# Reshaping a nanobody against a Campylobacter Sel1 repeat protein

A tryptophan, with its broad ring and hydrogen-bonding nitrogen, stands out among the tyrosines and arginines on one helical face of a Sel1 repeat family protein from Campylobacter concisus. This protein is our target, and the binder is a 121-residue nanobody.

Target sequence: MALANFIQEELGDEVQSFAINNTLCNKKYAPGCYNVGWMIERTGGDIGEMMEYYERSCKLGYVGGCARAAWLYEGNFNENRYEQVKKDAKKAKQMRKKACELGDKQSC

Starting nanobody: QVQLQESGGGLVQAGGSLRLSCAASRSGSRLYDANWYRQPPGMQRELVATITYRGSTNYADSVKGRFTISRDRARNTVYLQMNSLKPEDTGVYYCNADARDSDEGFYNWYWGQGTQVTVSS

In silico complex, binder last:
């Protein structure tokens, strides 16, 4: 409810996209999980939920989720809006390794 | 698939300025968050500047005060204005941007091919 309302206010056009992607994510379709994380990120929603969706997409095999989670765990620019994602070099490295295995050469 | 294209690189003397542009090659592929990276000769690619969809910006310490990242939403283009250039700024500059593929309905991060910036003494 609150997340959907916040997305409606910030993105407008993406409200139906959120519901569809969340349903896909619940059915284990990895890109759906990625898109929910994306929407939370763009609207400034709960960082914990954002990371959970990105990591879930990674676990389900979506390379984009792995790469995005890794970038966030790397702590790029200390004063950026992602300070609430605690830097975790070990987890970032694990996520980069998974992304590389899934085909992201930039993570290798 | 979304393709990003950088432009505006080139050879410039120290103290000069360049403006890099990054645009999606297909219409309908709105850019959201974007980054500029650079890869100096013989070094790893490094993050230079970020701009979020909502307009928040951030910079590497080495370029603060000299570089400005910005966007033109109507032209769907992200820019990097580089002033007071130094030889140390030499490298290949890459755009990295978050976009929605209108055909697939999914969001992803894409890379451009890079544009060379060479700053001579």
């Amino acid at each position: 409810m609150a997340l959907a309302n916040f997305i409606q206010e910030e993105l407008g056009d993406e409200v139906q996209s959120f519901a569809i992607n969340n349903t896909l994510c619940n059915k284990k379709y990895a890109p759906g999980c990625y898109n929910v994380g994306w929407m939370i990120e763009r609207t400034g929603g709960d960082i914990g939920e954002m990371m959970e969706y990105y990591e879930r997409s990674c676990k389900l095999g979506y390379v984009g989720g792995c790469a995005r989670a890794a970038w966030l765990y790397e702590g790029n620019f200390n004063e950026n809006r992602y300070e609430q994602v605690k830097k975790d070099a070990k987890k970032a490295k694990q996520m980069r390794k998974k992304a590389c295995e899934l085909g992201d050469k930039q993570s290798c | 698939q979304v393709q990003l294209q950088e432009s505006g690189g080139g050879l410039v003397q120290a103290g000069g300025s360049l403006r890099l542009s990054c645009a999606a090659s297909r219409s309908g592929s709105r850019l959201y968050d974007a980054n500029w990276y650079r890869q100096p000769p013989g070094m790893q690619r490094e993050l230079v500047a970020t701009i979020t969809y909502r307009g928040s910006t951030n910079y590497a310490d080495s370029v603060k005060g000299r570089f400005t990242i910005s966007r033109d939403r109507a032209r769907n283009t992200v820019y990097l204005q580089m002033n007071s250039l130094k030889p140390e700024d030499t490298g290949v500059y890459y755009c990295n941007a978050d976009a929605r593929d209108s055909d697939e309905g999914f969001y992803n991060w894409y890379w451009g091919q890079g544009t060379q910036v060479t700053v001579s003494s």

All structures and binding outcomes here are computed estimates, and none has been measured. Numbering is sequential along each chain, not by an antibody scheme. Every swap is made in the binder's running best, initially the starting nanobody, and target residues are labelled as such.

## Step 1: R100F and W109F

In CDR3, Arg100 has no lasting contact, while Trp109 lies against target Arg68. The pair of swaps is expected to reduce affinity sharply. No reliable pose emerges, so contacts cannot explain the loss.

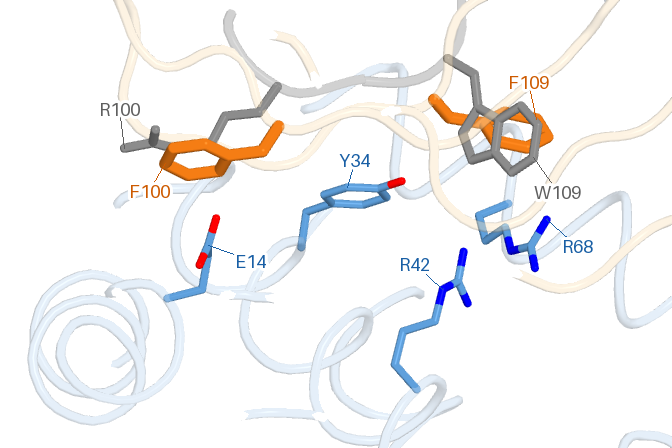
W109F and R100F near target Tyr34, Arg42 and Arg68, with old side chains gray, new ones orange and target residues blue. Throughout, dashed lines are the polar contacts of just the one model drawn; some don't hold up in repeat predictions, and the text doesn't count them.

## Step 2: N35Q, D98R, F106V and Y107R

Binder Asn35 in CDR1 grazes target Trp71. In CDR3, Asp98 forms a salt bridge with target Arg42, Phe106 rests on target Tyr29 and Pro31, and Tyr107 on target Trp38. A large drop in affinity is expected, and the model finds no dependable placement. Reversing a charge beside an arginine and removing aromatic rings could both contribute.

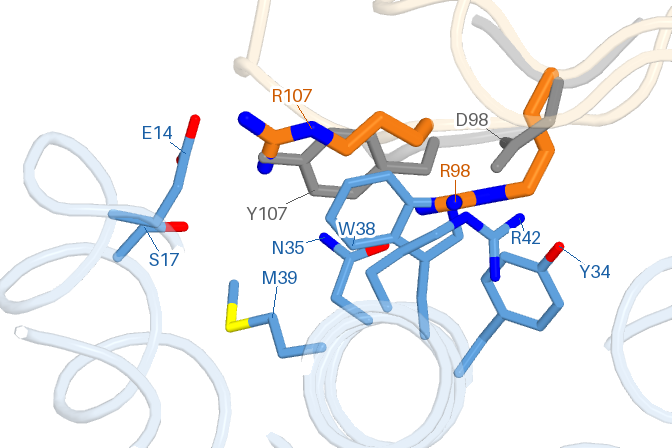
Y107R and D98R overlaid on the earlier pose, near target Asn35, Trp38 and Arg42.

## Step 3: N35S, R54N, D98Q and N108W

Binder Asn35 and Asp98 change again. Arg54 in CDR2 hydrogen-bonds to the backbone of target Thr43, and Asn108 skims target Tyr34, Tyr62 and Gly64. These swaps, too, are expected to reduce affinity greatly. The pose is uncertain, but glutamine lacks the charge that paired Asp98 with target Arg42, one plausible cost.

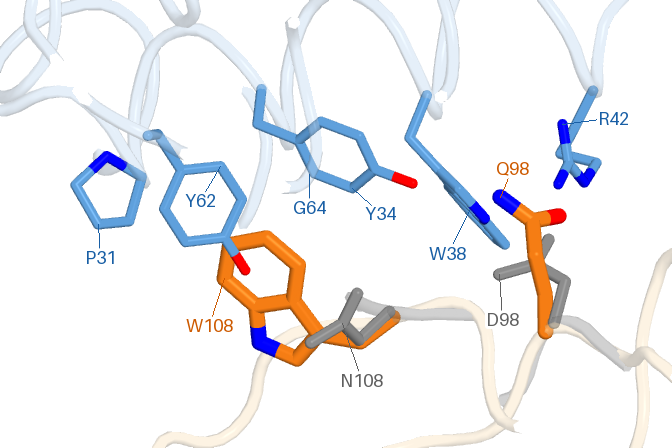
D98Q and N108W overlaid on the earlier pose, near target Trp38, Arg42 and Tyr62.

## Step 4: S102L, Y107F, N108T and W109F

Within CDR3, Ser102 has no steady partner and Asn108 only light contacts. Tyr107 hydrogen-bonds to target Glu14 and Asn35, and Trp109 meets target Arg68. The combination is expected to enhance affinity greatly and becomes the running best.

The pose shifts. Phe107 packs against target Leu11, Tyr34 and Trp38, Thr108 against target Tyr62, and Phe109 against target Ala67, Arg68 and Trp71, while Leu102 stays free. The less polar rings may seat better on this aromatic face. W109F also appeared in step 1, so its value seems to depend on its companions.

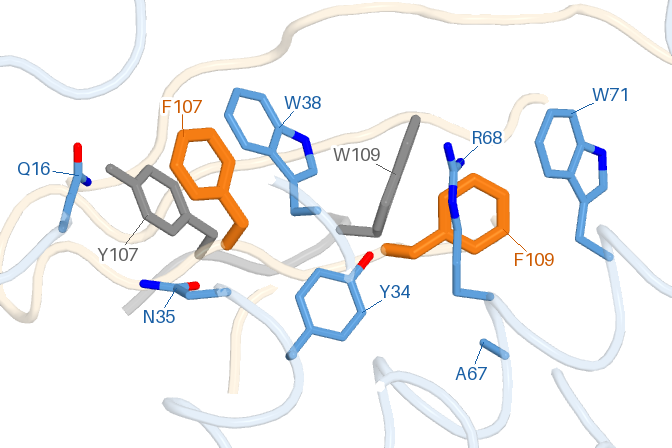
Y107F and W109F beside target Tyr34, Trp38, Ala67, Arg68 and Trp71.

## Step 5: G55D and A99I

Neither Gly55 in CDR2 nor Ala99 in CDR3 holds a contact with the target. Swapping both is expected to enhance affinity, and they are carried forward. The new residues also lack partners, but the pose moves and binder Tyr110 settles on target Val63. The effect is probably indirect, perhaps through loop shape.

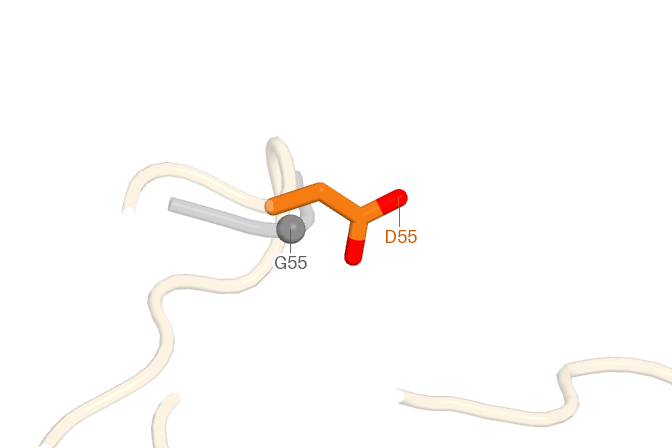
G55D, with no target residue close enough to draw.

## Step 6: R100F and E104T

Arg100 still has no regular partner, and Glu104, also in CDR3, brushes target Tyr29. Expected affinity rises, making this the running best. Neither new side chain touches the target consistently, so contacts leave the gain unexplained. Both swaps from step 1 now sit in an improved design.

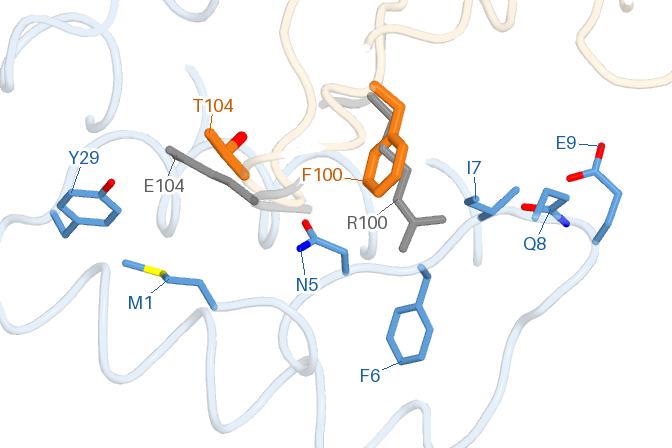
R100F and E104T, with target Phe6, Ile7, Glu9 and Tyr29.

## Step 7: A34V, I99A, F107Y and T108N

Binder Ala34 in CDR1 and Ile99 make no steady contact. Phe107 lies on target Tyr34 and Trp38, and Thr108 on target Tyr62. The set is expected to reduce affinity.

Tyr107 gains hydrogen bonds to target Gln8 and Glu9, and Asn108 to target Tyr62. However, binder Tyr110 leaves target Val63 and binder Trp111 leaves target Trp71. The polar bonds may not repay the lost packing.

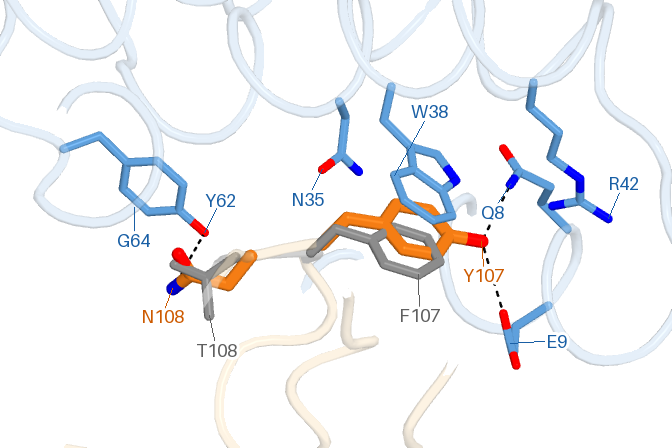
F107Y and T108N near target Gln8, Glu9, Trp38 and Tyr62.

## Step 8: Y32L, D33N, Y53E and N96Y

In CDR1, Tyr32 is now unengaged, while Asp33 forms salt bridges with target Arg42 and Arg81. Tyr53 in CDR2 grazes target Glu9, and Asn96 in CDR3 grazes target Trp71. Expected affinity falls steeply, with no trustworthy pose. Neutralizing Asp33 is a likely contributor, as is placing an acid near target Glu9.

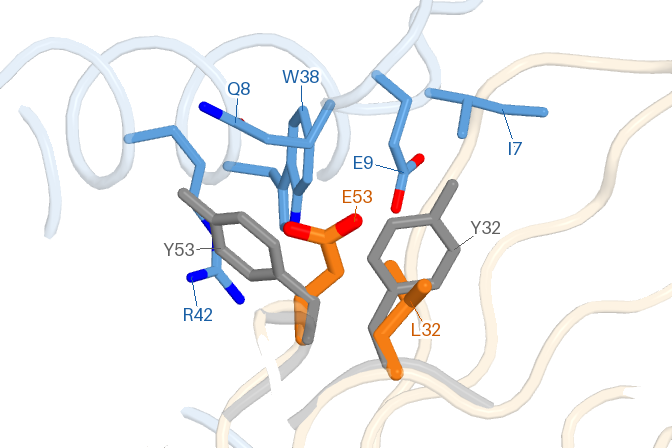
Y53E and Y32L overlaid on the earlier pose, near target Glu9, Trp38 and Arg42.

## Step 9: D33R, Y53K, F100L and F107Y

These swaps replace the arginine-pairing Asp33, the peripheral Tyr53 and Phe100, and Phe107 on target Tyr34 and Trp38. Together they are expected to reduce affinity.

Arg33 pairs with target Glu79 but sits near the like charge of target Arg81, and binder Asp98 loses its bridge to target Arg42. Tyr107 keeps the ring's packing. The new ion pair seems a poor trade for the old ones.

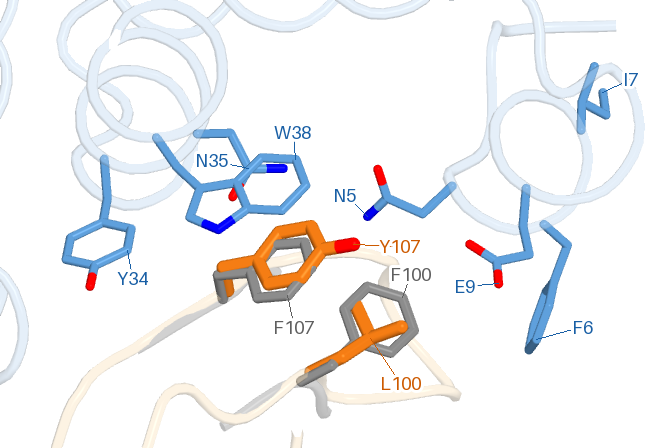
F107Y and F100L near target Glu9, Tyr34 and Trp38.

## Step 10: N35F and T104Q

Binder Asn35 sits at the edge of target Trp71, and Thr104 has no steady contact. A large reduction in affinity is expected. Phe35 does pack on the tryptophan, but the pose shifts and framework residues Tyr37 and Arg45 lose their hydrogen bonds to target Asn76. The bulky ring may lever the framework away.

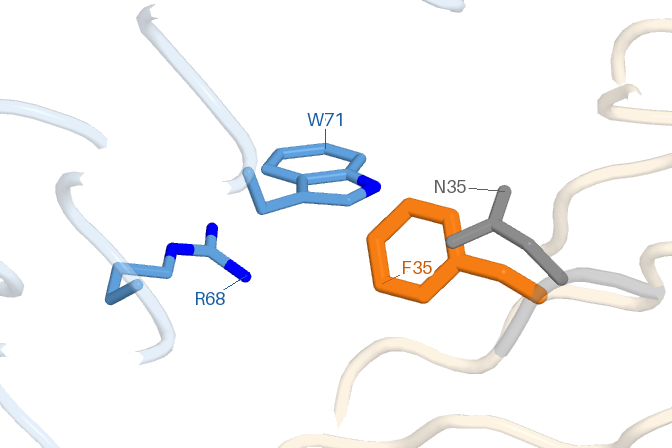
N35F beside target Arg68 and Trp71.

## Step 11: Y53I and T104S

Tyr53 only brushes target Glu9, and Thr104 is free. These swaps are expected to leave affinity about the same, so the running best stands. Ile53 grazes target Arg42 and Ser104 finds no partner, suggesting tolerant positions. Binder Arg30, Tyr32 and Phe100 gain contacts with target Glu14, to no evident benefit.

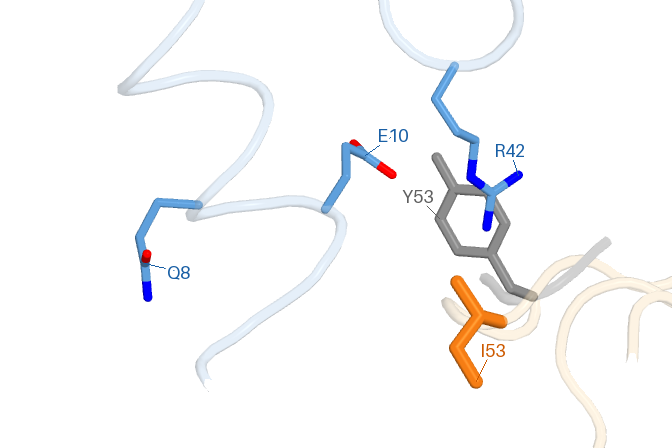
Y53I near target Gln8, Glu10 and Arg42.

## Step 12: G105K and F106K

The backbone of Gly105 in CDR3 hydrogen-bonds to target Asn35, and Phe106 nestles among target Leu24, Tyr29, Pro31 and Asn35. The lysines are expected to reduce affinity severely. Lys105 keeps the backbone bond and touches target Gln16, but Lys106 retains only target Pro31. A flexible, charged chain probably covers this largely nonpolar patch poorly.

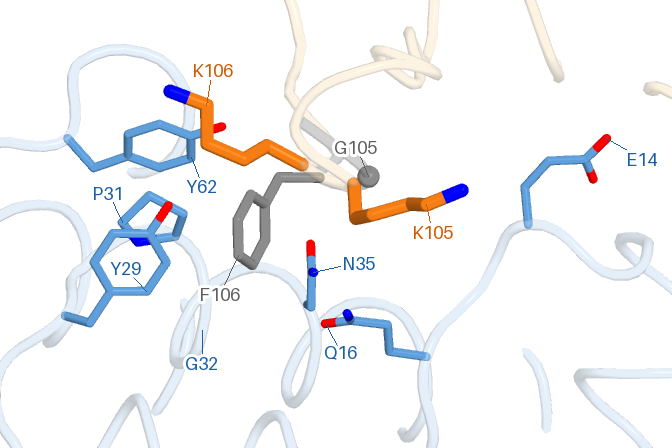
F106K and G105K near target Gln16, Tyr29, Pro31 and Asn35.

## Step 13: Y59E and F100Y

Tyr59 in CDR2 lightly touches target Asn78, while Phe100 has no lasting contact. Expected affinity hardly moves, and neither swap is kept. Glu59 has no partner and Tyr100 leans on target Glu14, an exchange at the rim that seems to matter little.

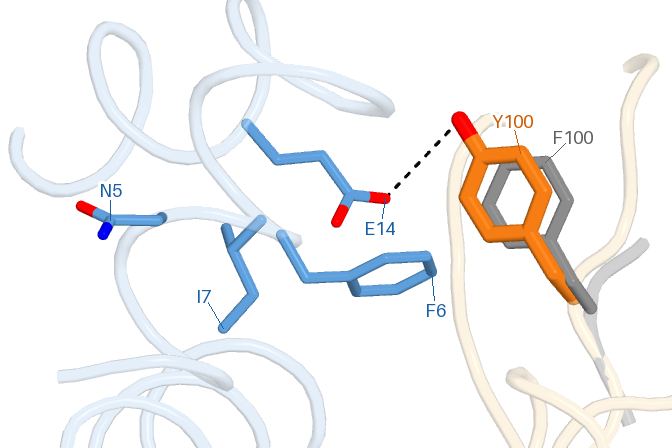
F100Y near target Phe6, Ile7 and Glu14.

## Step 14: T108Q and F109W

Thr108 rests on target Tyr62, and Phe109 spans target Ala67, Arg68 and Trp71. Enlarging both is expected to reduce affinity greatly.

Gln108 hydrogen-bonds to target Tyr62, and Trp109 to target Tyr34, but the ring leaves target Ala67 and Trp71. The pose shifts, parting binder Asp33 from target Arg81 and binder Tyr37 from target Asn76. The extra bulk probably disturbs the wider fit.

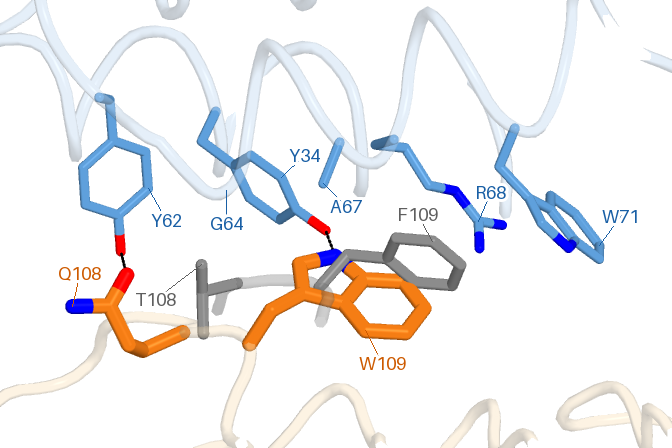
T108Q and F109W among target Tyr34, Tyr62, Arg68 and Trp71.

## Step 15: R30L, D33P, R54I and Y59F

Arg30 in CDR1 and Arg54 have no steady partners here, Tyr59 skims target Asn78, and Asp33 bridges target Arg42 and Arg81. The expected outcome is a steep loss of affinity. Pro33 merely grazes target Glu79 and Arg81, the other new residues stay free, and binder Tyr110 leaves target Val63. The missing salt bridges are the likeliest cause.

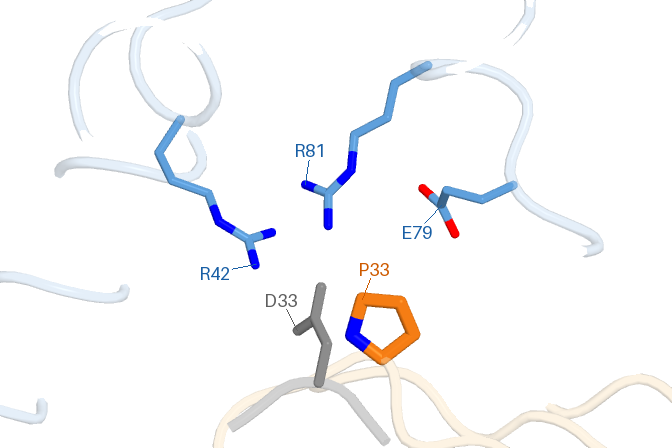
D33P beside target Arg42, Glu79 and Arg81.

## Step 16: I99A and F107Y

Ile99 makes no steady contact, while Phe107 packs on target Tyr34 and Trp38. Restoring their starting residues is expected to reduce affinity.

Tyr107 again hydrogen-bonds to target Gln8 and Glu9, while binder Gly105 loses its bond to target Asn35 and binder Tyr110 slips off target Val63. The hydroxyl may tug the loop, or the smaller Ala99 may support it less well.

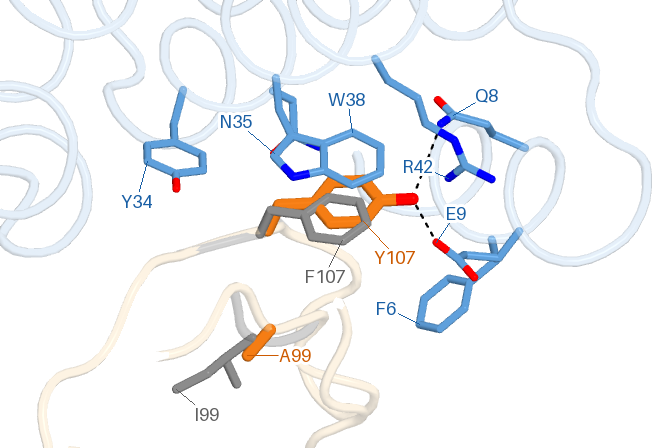
F107Y and I99A near target Gln8, Glu9, Asn35 and Trp38.

## What this target wants

The best design overall comes from step 6 and carries G55D, A99I, R100F, S102L, E104T, Y107F, N108T and W109F. It has a confidently modelled interface and is expected to have much higher affinity than the starting nanobody.

Final nanobody: QVQLQESGGGLVQAGGSLRLSCAASRSGSRLYDANWYRQPPGMQRELVATITYRDSTNYADSVKGRFTISRDRARNTVYLQMNSLKPEDTGVYYCNADIFDLDTGFFTFYWGQGTQVTVSS

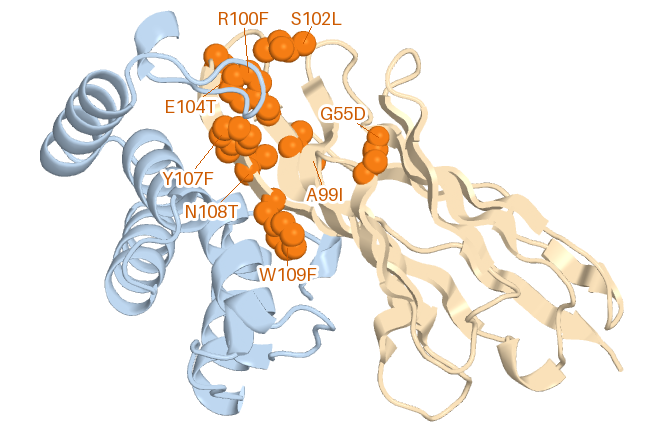
The final complex, with the target pale blue, the binder pale orange and side chains that differ from the start as orange spheres.

The predictions favor an aromatic CDR3 laid across the target's helices. Phe106 covers target Leu24, Tyr29 and Pro31, Phe107 meets target Tyr34 and Trp38, and Phe109 lies on target Ala67, Arg68 and Trp71. A compact Thr108 fits against target Tyr62, and Tyr110 covers target Val63.

They also favor acids at binder positions 33 and 98, where Asp33 pairs with target Arg42 and Arg81, and Asp98 with target Arg42 and Arg68. The framework completes the interface, with Tyr37 and Arg45 hydrogen-bonded to target Asn76, Leu47 on target Phe77, and Trp111 on target Trp71.

Every design that removes either acid, replaces Phe106 or changes binder Asn35 is predicted to fare worse, as are those that enlarge Thr108 or return Phe107 to tyrosine. These swaps always came with others, so the lessons are inferences. Overall, the predictions favor preserving close packing and salt bridges, and avoiding extra bulk or hydrogen bonds that come at their expense.